The target is a DUF2917 family protein from Betaproteobacteria: MDLRTESAVLELQPGQVIALDDAQGTSVRARCGALWLTEEGQTQDFVLGAGERRVIASRGRTLIQAMQTSWVSIRPTQFA

The starting binder is a nanobody, numbered sequentially along its chain: EVQLVESGGGLVQAGGSLRLSCVASGISLDNYPMAWYRQPPGNERDWVATISRYNTFYADSVKGRFTVSRDNAKNTLYLQMNSLEPEDTATYYCWDMRRGIWGQGTLVTVSS

Predicted complex (target, then binder):
Amino acid sequence: MDLRTESAVLELQPGQVIALDDAQGTSVRARCGALWLTEEGQTQDFVLGAGERRVIASRGRTLIQAMQTSWVSIRPTQFA
Amino acid sequence: EVQLVESGGGLVQAGGSLRLSCVASGISLDNYPMAWYRQPPGNERDWVATISRYNTFYADSVKGRFTVSRDNAKNTLYLQMNSLEPEDTATYYCWDMRRGIWGQGTLVTVSS
């Protein structure tokens, strides 16, 4: 069992995309900038502004695209 | 076999307009996020526009001039390009974001 709680912090340029598969429970937070987030099987998309976060709800593929230069934290839910 | 085929590129004078098409076969574009990217000669591929089920997004350099749309009945993604500038000269690619499939591109040349 990996007990680390490290999160990845990524810098994304406008139009760059992260794909996450089977990531239910993973937290995505926009530290700055703006992110568009869509989950396969969900009926709506989300735009995350600075300080906002969303926990991935589905097991499908999640796409995260930067709408402007953005800093993104991605944290698996290991100790919830 | 899954393919995306772009068309509608060509030579146009600055200030002109073009409409690009991206026809999908072997997959449905319905409700899938799609994007347009472009690669200027000798440069990296740049994001142009994204269309999802509910939203459209544009790079700042094309906002107000370009419009992305789709016709689900024809399984076709469009890019309407107005007020073209020489800096818009590039090969334009469509991209199926969820499946990771790129088209082969269509060349747009804008002359001054």

The site is a patch of target strands bearing Trp36, Val47, Leu63 and Gln65, bordered by loops carrying Met67 and the acidic Glu40 and Asp45. Every structure and binding change here is computed rather than measured.

## Trial 1: P33I/F57L

The binder's Pro33, in CDR1, rests on the target's Trp36, while Phe57, in CDR2, covers the target's Trp36, Val47 and Met67. How would binding shift with P33I/F57L?

It would likely weaken sharply, so the starting design remains the running best. No reliable binding arrangement emerges, leaving no contacts to tell us which edit is responsible.

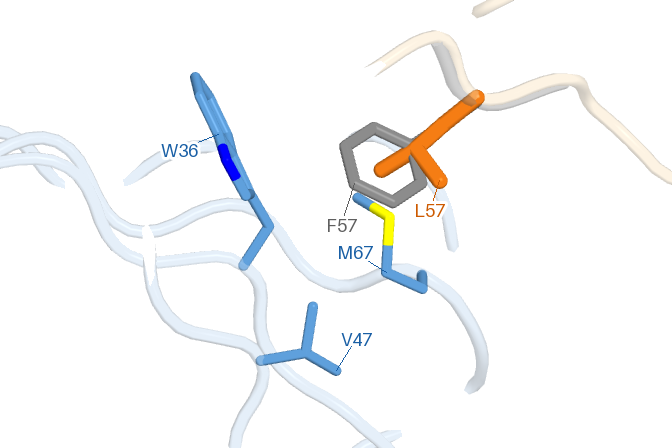
F57L laid onto the earlier pose, with the old side chain gray, the new one orange, and target Trp36, Val47 and Met67 blue. The close-ups each come from a single predicted structure, whose polar contacts are dashed; the discussion ignores those that don't recur across predictions.

## Trial 2: N31D/N55R

The binder's Asn31, in CDR1, has no steady contact, and Asn55, in CDR2, only grazes the target's Asp45. Could N31D/N55R give a tighter hold?

Yes, a tighter hold is predicted, and both edits enter the running best. Arg55 forms a salt bridge with the target's Asp45, hydrogen-bonds to its backbone, and lies against it and Val47, though binder Arg98 loses a hydrogen bond. Asp31 stays out of contact, so the long, positive arginine is the likelier contributor.

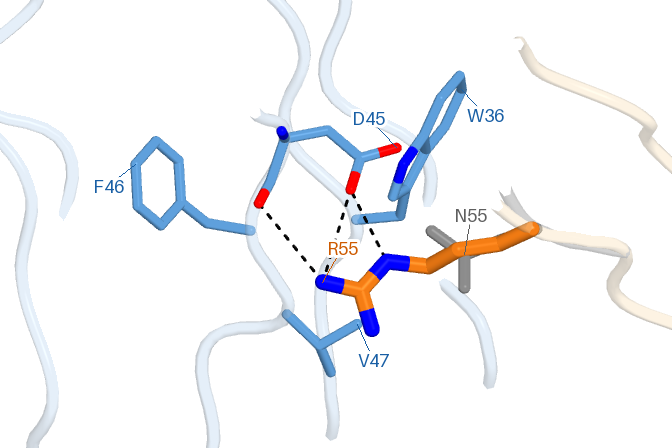
N55R beside target Trp36, Asp45, Phe46 and Val47.

## Trial 3: Y32K/Y54I

The binder's Tyr32, in CDR1, touches target Leu63. Its Tyr54, in CDR2, leans on target Thr43 and Gln44, hydrogen-bonding to the Thr43 backbone. Which way does affinity move with Y32K/Y54I?

Upward, in the prediction, and both edits carry forward. Lys32 makes no lasting contact, and Ile54 settles against the target's Asp45. These contacts do not readily explain the gain.

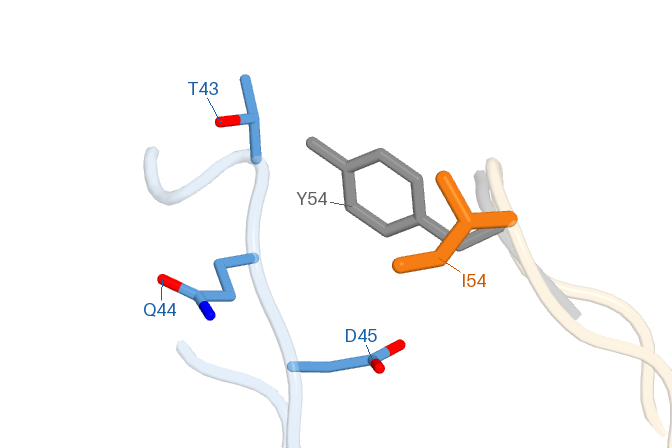
Y54I beside target Thr43, Gln44 and Asp45.

## Trial 4: R53D/R98D

In the binder's CDR2, Arg53 touches target Thr43. In CDR3, Arg98 lies along target Glu40, Arg61 and Leu63 and hydrogen-bonds with Arg61. Should we expect R53D/R98D to boost binding?

No, expect a steep decline. Asp53 hardly reaches Thr43, and Asp98 keeps only a bond from its backbone to Arg61. Short, negative side chains probably sacrifice packing and sit poorly near the target's acidic loops.

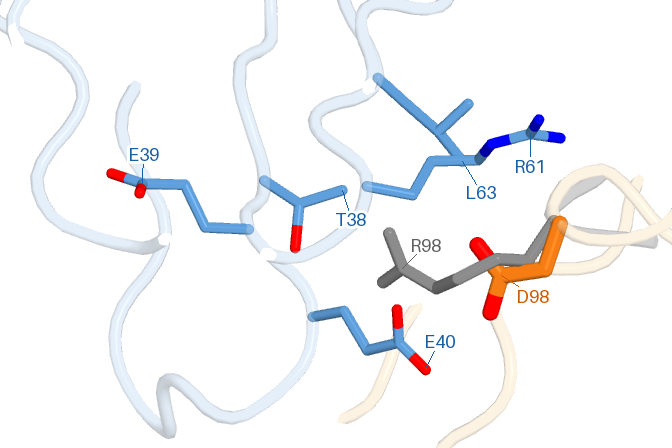
R98D beside target Glu40, Arg61 and Leu63.

## Trial 5: S52R/R98K

The binder's Ser52, in CDR2, touches target Trp36 and hydrogen-bonds to Asp45, while its Arg98 spans target Glu40, Arg61 and Leu63. How would binding respond to S52R/R98K?

It would probably weaken greatly. Arg52 stays on Trp36 but trades the Asp45 bond for bonds to target Thr38 and the Gln42 backbone. Lys98 gains a salt bridge with Glu40 but loses arginine's packing, and binder Ile54 and Arg55 also shed contacts. The new polar links may not repay the lost fit.

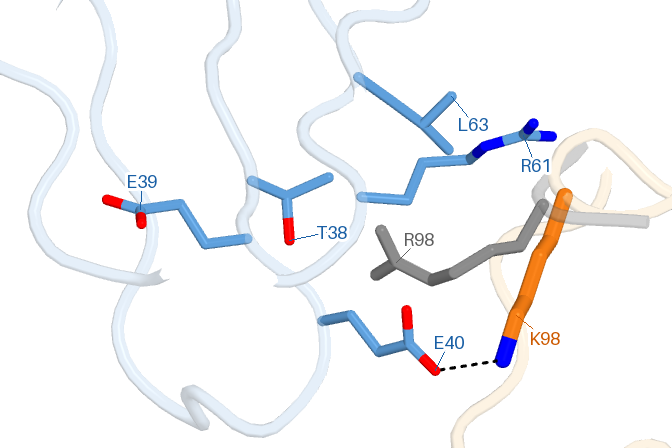
R98K beside target Glu40, Arg61 and Leu63.

## Trial 6: P33I/I54R

The binder's Pro33 meets target Trp36, and its Ile54 meets target Asp45. Could P33I/I54R tighten the hold?

No, the modelled hold is looser. Ile33 still touches Trp36, and Arg54 forms a salt bridge with Asp45 and bonds to the target's Thr43 backbone. However, binder Ser52 and Arg55 lose their hydrogen bonds to Asp45. Competition for that acid, or the loss of proline's rigidity, could be responsible.

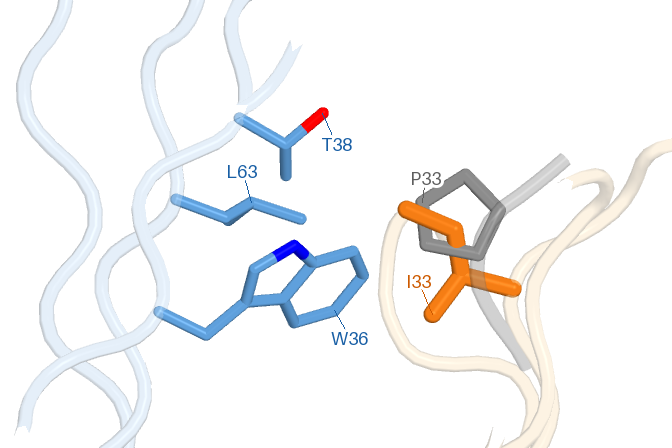
P33I beside target Trp36, Thr38 and Leu63.

## Trial 7: S52P

The binder's Ser52 sits against target Trp36 and hydrogen-bonds to target Asp45. Where does affinity go with S52P?

Far downward, by prediction. Pro52 keeps the Trp36 contact but cannot donate a hydrogen bond, and binder Ile54 and Arg55 both lose packing against Asp45. Proline restricts the backbone, so it plausibly distorts this stretch of CDR2.

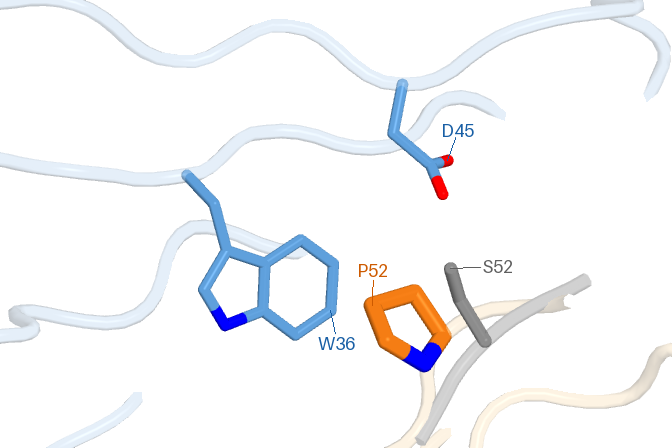
S52P beside target Trp36 and Asp45.

## Trial 8: T50D

The binder's Thr50, in CDR2, contacts the target's Trp36 and hydrogen-bonds to its Gln65. Is T50D likely to boost binding?

No, expect a large decline. The complex cannot be placed with confidence, so new contacts are unknown. Burying a charge beside tryptophan, where threonine offers a methyl and a neutral hydroxyl, is probably costly.

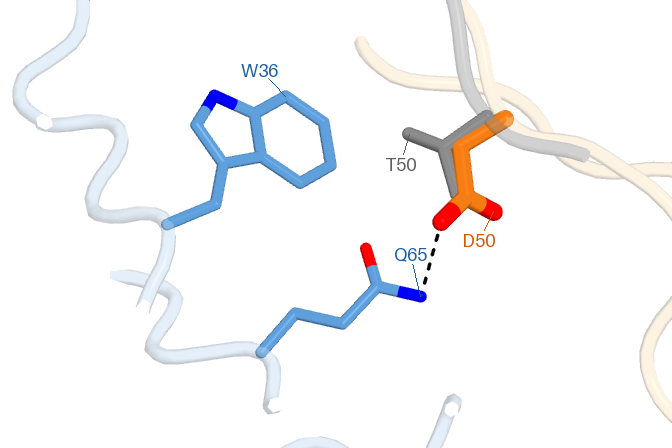
T50D beside target Trp36 and Gln65.

## Trial 9: K32A/F57H

The binder's Lys32 has no steady partner, while its Phe57 covers target Trp36, Val47 and Met67. What would K32A/F57H do to binding?

Probably little, and the running best stands. Ala32 also lacks a partner. His57 keeps Trp36 and Met67, loses Val47 and hydrogen-bonds to target Gln65, so the smaller, polar ring may make a roughly even trade.

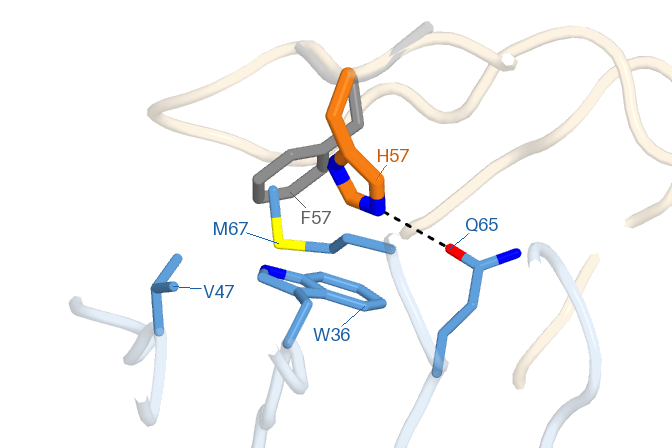
F57H beside target Trp36, Val47, Gln65 and Met67.

## Trial 10: R55Y

The binder's Arg55 lies against target Asp45 and Val47, holding Asp45 by a salt bridge and a hydrogen bond to its backbone. Could R55Y give a firmer grip?

No, a looser one is predicted. Tyr55 touches both residues but makes neither polar link. This single edit suggests that arginine's charge and hydrogen bonding matter beyond the space it fills.

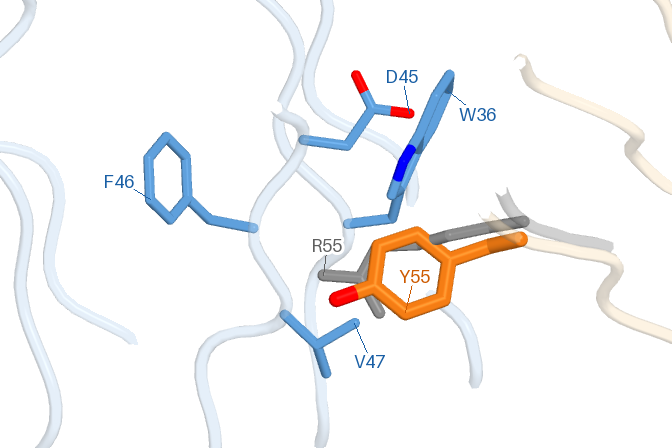
R55Y beside target Trp36, Asp45, Phe46 and Val47.

## Trial 11: P33I/I54Y

The binder's Pro33 rests on target Trp36, and its Ile54 on target Asp45. Which direction does affinity take with P33I/I54Y, which restores the original tyrosine?

Steeply downward, in the computation, with no dependable pose. All three variants containing P33I have now fared worse, which casts suspicion on it, although it has always come with another edit.

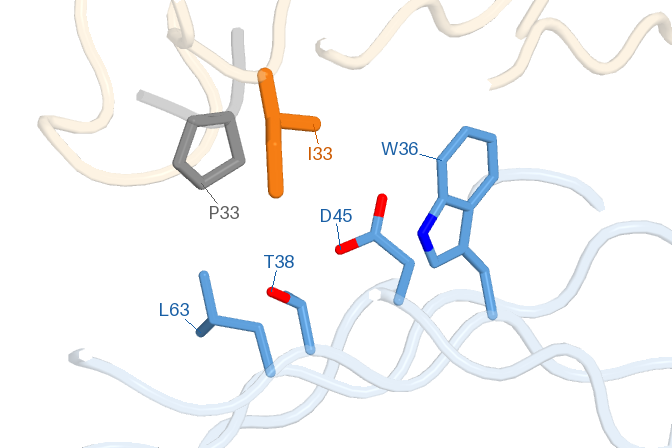
P33I beside target Trp36, Thr38, Asp45 and Leu63.

## Trial 12: S52A/F57L

The binder's Ser52 touches target Trp36 and bonds to Asp45, and its Phe57 covers target Trp36, Val47 and Met67. Should we expect a boost from S52A/F57L?

No, expect little change, and neither edit is kept. Ala52 retains Trp36 without the hydrogen bond, and Leu57 retains Trp36 and Met67. Both the hydroxyl and the aromatic ring seem dispensable here, which points further toward P33I as the trouble in the first trial.

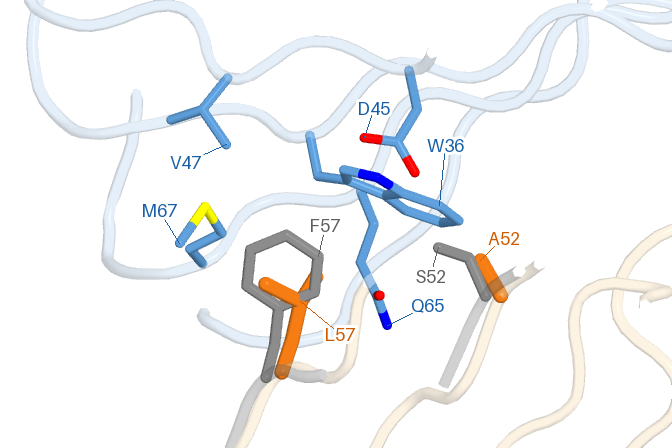
S52A/F57L beside target Trp36, Asp45, Val47 and Met67.

## Trial 13: R98F

The binder's Arg98 runs along target Glu40, Arg61 and Leu63, hydrogen-bonding with Arg61. How would binding shift with R98F?

It would probably strengthen, and the edit joins the running best. Phe98 keeps that packing and its own backbone's bond to Arg61, and also reaches target Thr38 and Glu39. Despite its acids, this patch seems to reward a broad, flat ring more than a positive charge. Charged residues also have nonpolar stretches for a ring to lie against.

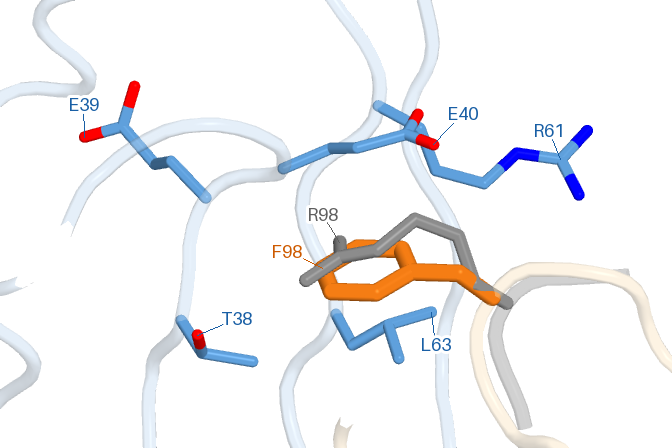
R98F beside target Thr38, Glu39, Glu40, Arg61 and Leu63.

## Trial 14: P33F/R53S

The binder's Pro33 touches target Trp36, and its Arg53 now hydrogen-bonds to the target's Thr43 backbone. Could P33F/R53S tighten the hold?

No, the predicted hold is much looser. Phe33 touches both Trp36 and target Thr38, and Ser53 preserves the bond, while binder Met97 loses target Leu63. These modest changes do not explain so large a drop, though a bulky ring may fit poorly in proline's place.

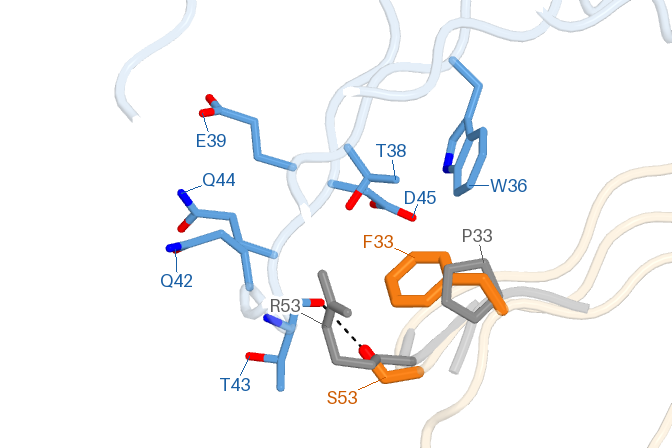
P33F/R53S beside target Trp36, Thr38 and Thr43.

## Trial 15: P33Y/F98D

The binder's Pro33 sits on target Trp36, and its Phe98 covers target Thr38, Glu39, Glu40, Arg61 and Leu63. Which way does P33Y/F98D move affinity?

Sharply downward, by prediction, and no trustworthy complex emerges. Either edit could contribute, since a ring at 33 and aspartate at 98 have each accompanied a large loss before.

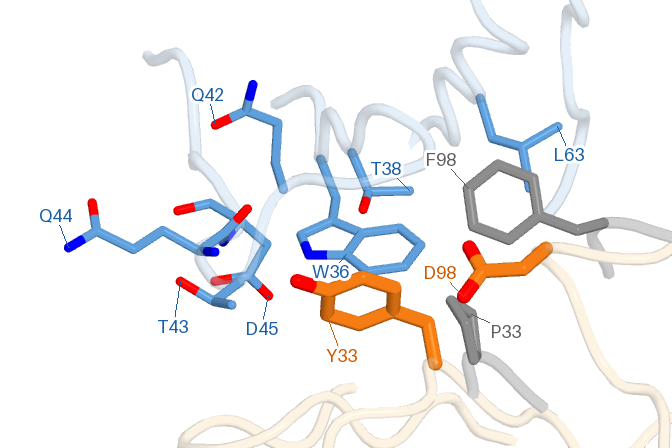
P33Y/F98D beside target Trp36, Thr38 and Leu63.

## Trial 16: S52K/R53Y

The binder's Ser52 contacts target Trp36 and Asp45, and its Arg53 bonds to the target's Thr43 backbone. Should S52K/R53Y boost binding?

No, expect about the same, so the running best stays. Lys52 keeps Trp36, forms a salt bridge with Asp45, and bonds to target Thr38 and the Gln42 backbone. Tyr53 has no steady contact, and binder Arg55 loses target Val47 and its bond to the Asp45 backbone. Gains and losses plausibly cancel.

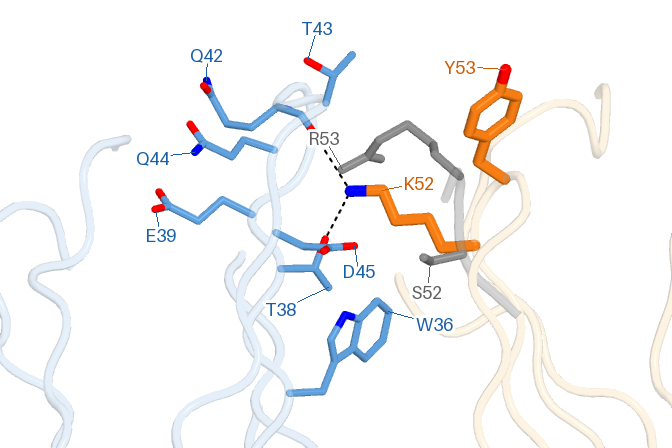
S52K/R53Y beside target Trp36, Thr38, Gln42, Thr43 and Asp45.

## Trial 17: S52G/M97L

The binder's Ser52 meets target Trp36 and Asp45, and its Met97, in CDR3, spans target Trp36 and Leu63. How would binding change with S52G/M97L?

It would likely weaken. Gly52 only brushes Trp36 and loses the Asp45 bond, while Leu97 keeps Leu63 alone. Both edits withdraw contact from the tryptophan, a plausible cause, and glycine may also loosen the loop.

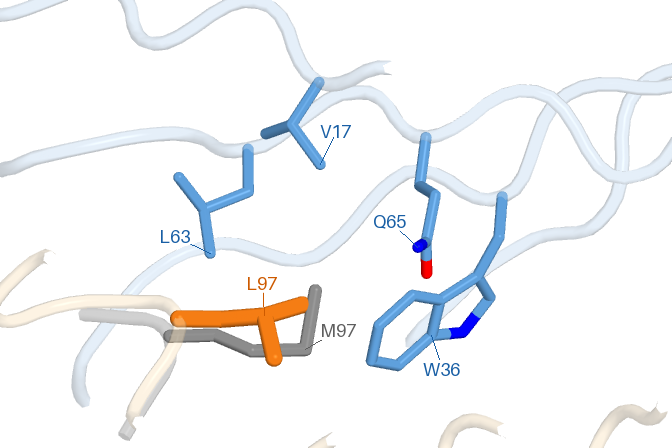
M97L beside target Val17, Trp36, Leu63 and Gln65.

## What the target wants

The overall best carries N31D/Y32K/Y54I/N55R/R98F and is predicted to bind far better than the start, with a confidently modelled interface: EVQLVESGGGLVQAGGSLRLSCVASGISLDDKPMAWYRQPPGNERDWVATISRIRTFYADSVKGRFTVSRDNAKNTLYLQMNSLEPEDTATYYCWDMFRGIWGQGTLVTVSS

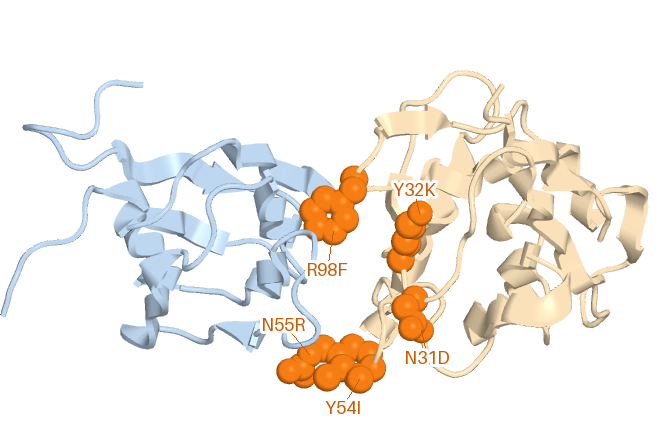
The whole final complex, with the target pale blue, the binder pale orange and the changed side chains as orange spheres.

The predictions favor a binder that surrounds the target's Trp36, here using Pro33, Thr50, Ser52, Phe57 and Met97. They favor arginine at binder position 55 to engage target Asp45, and a broad aromatic ring at 98 to cover the patch from target Thr38 to Leu63. The binder's framework residues Tyr37 and Trp47 and its CDR3 Trp95 contact the region around target Gly15 and Val17, but go untested.

There is some predicted latitude in the binder: in paired edits, position 57 accepts histidine or leucine, and 52 accepts alanine or lysine. The predictions argue against aspartate at 50, proline at 52 and tyrosine at 55 and, from paired edits only, against replacing Pro33 or putting aspartate at 98. A new salt bridge appears to help only when the surrounding contacts largely survive.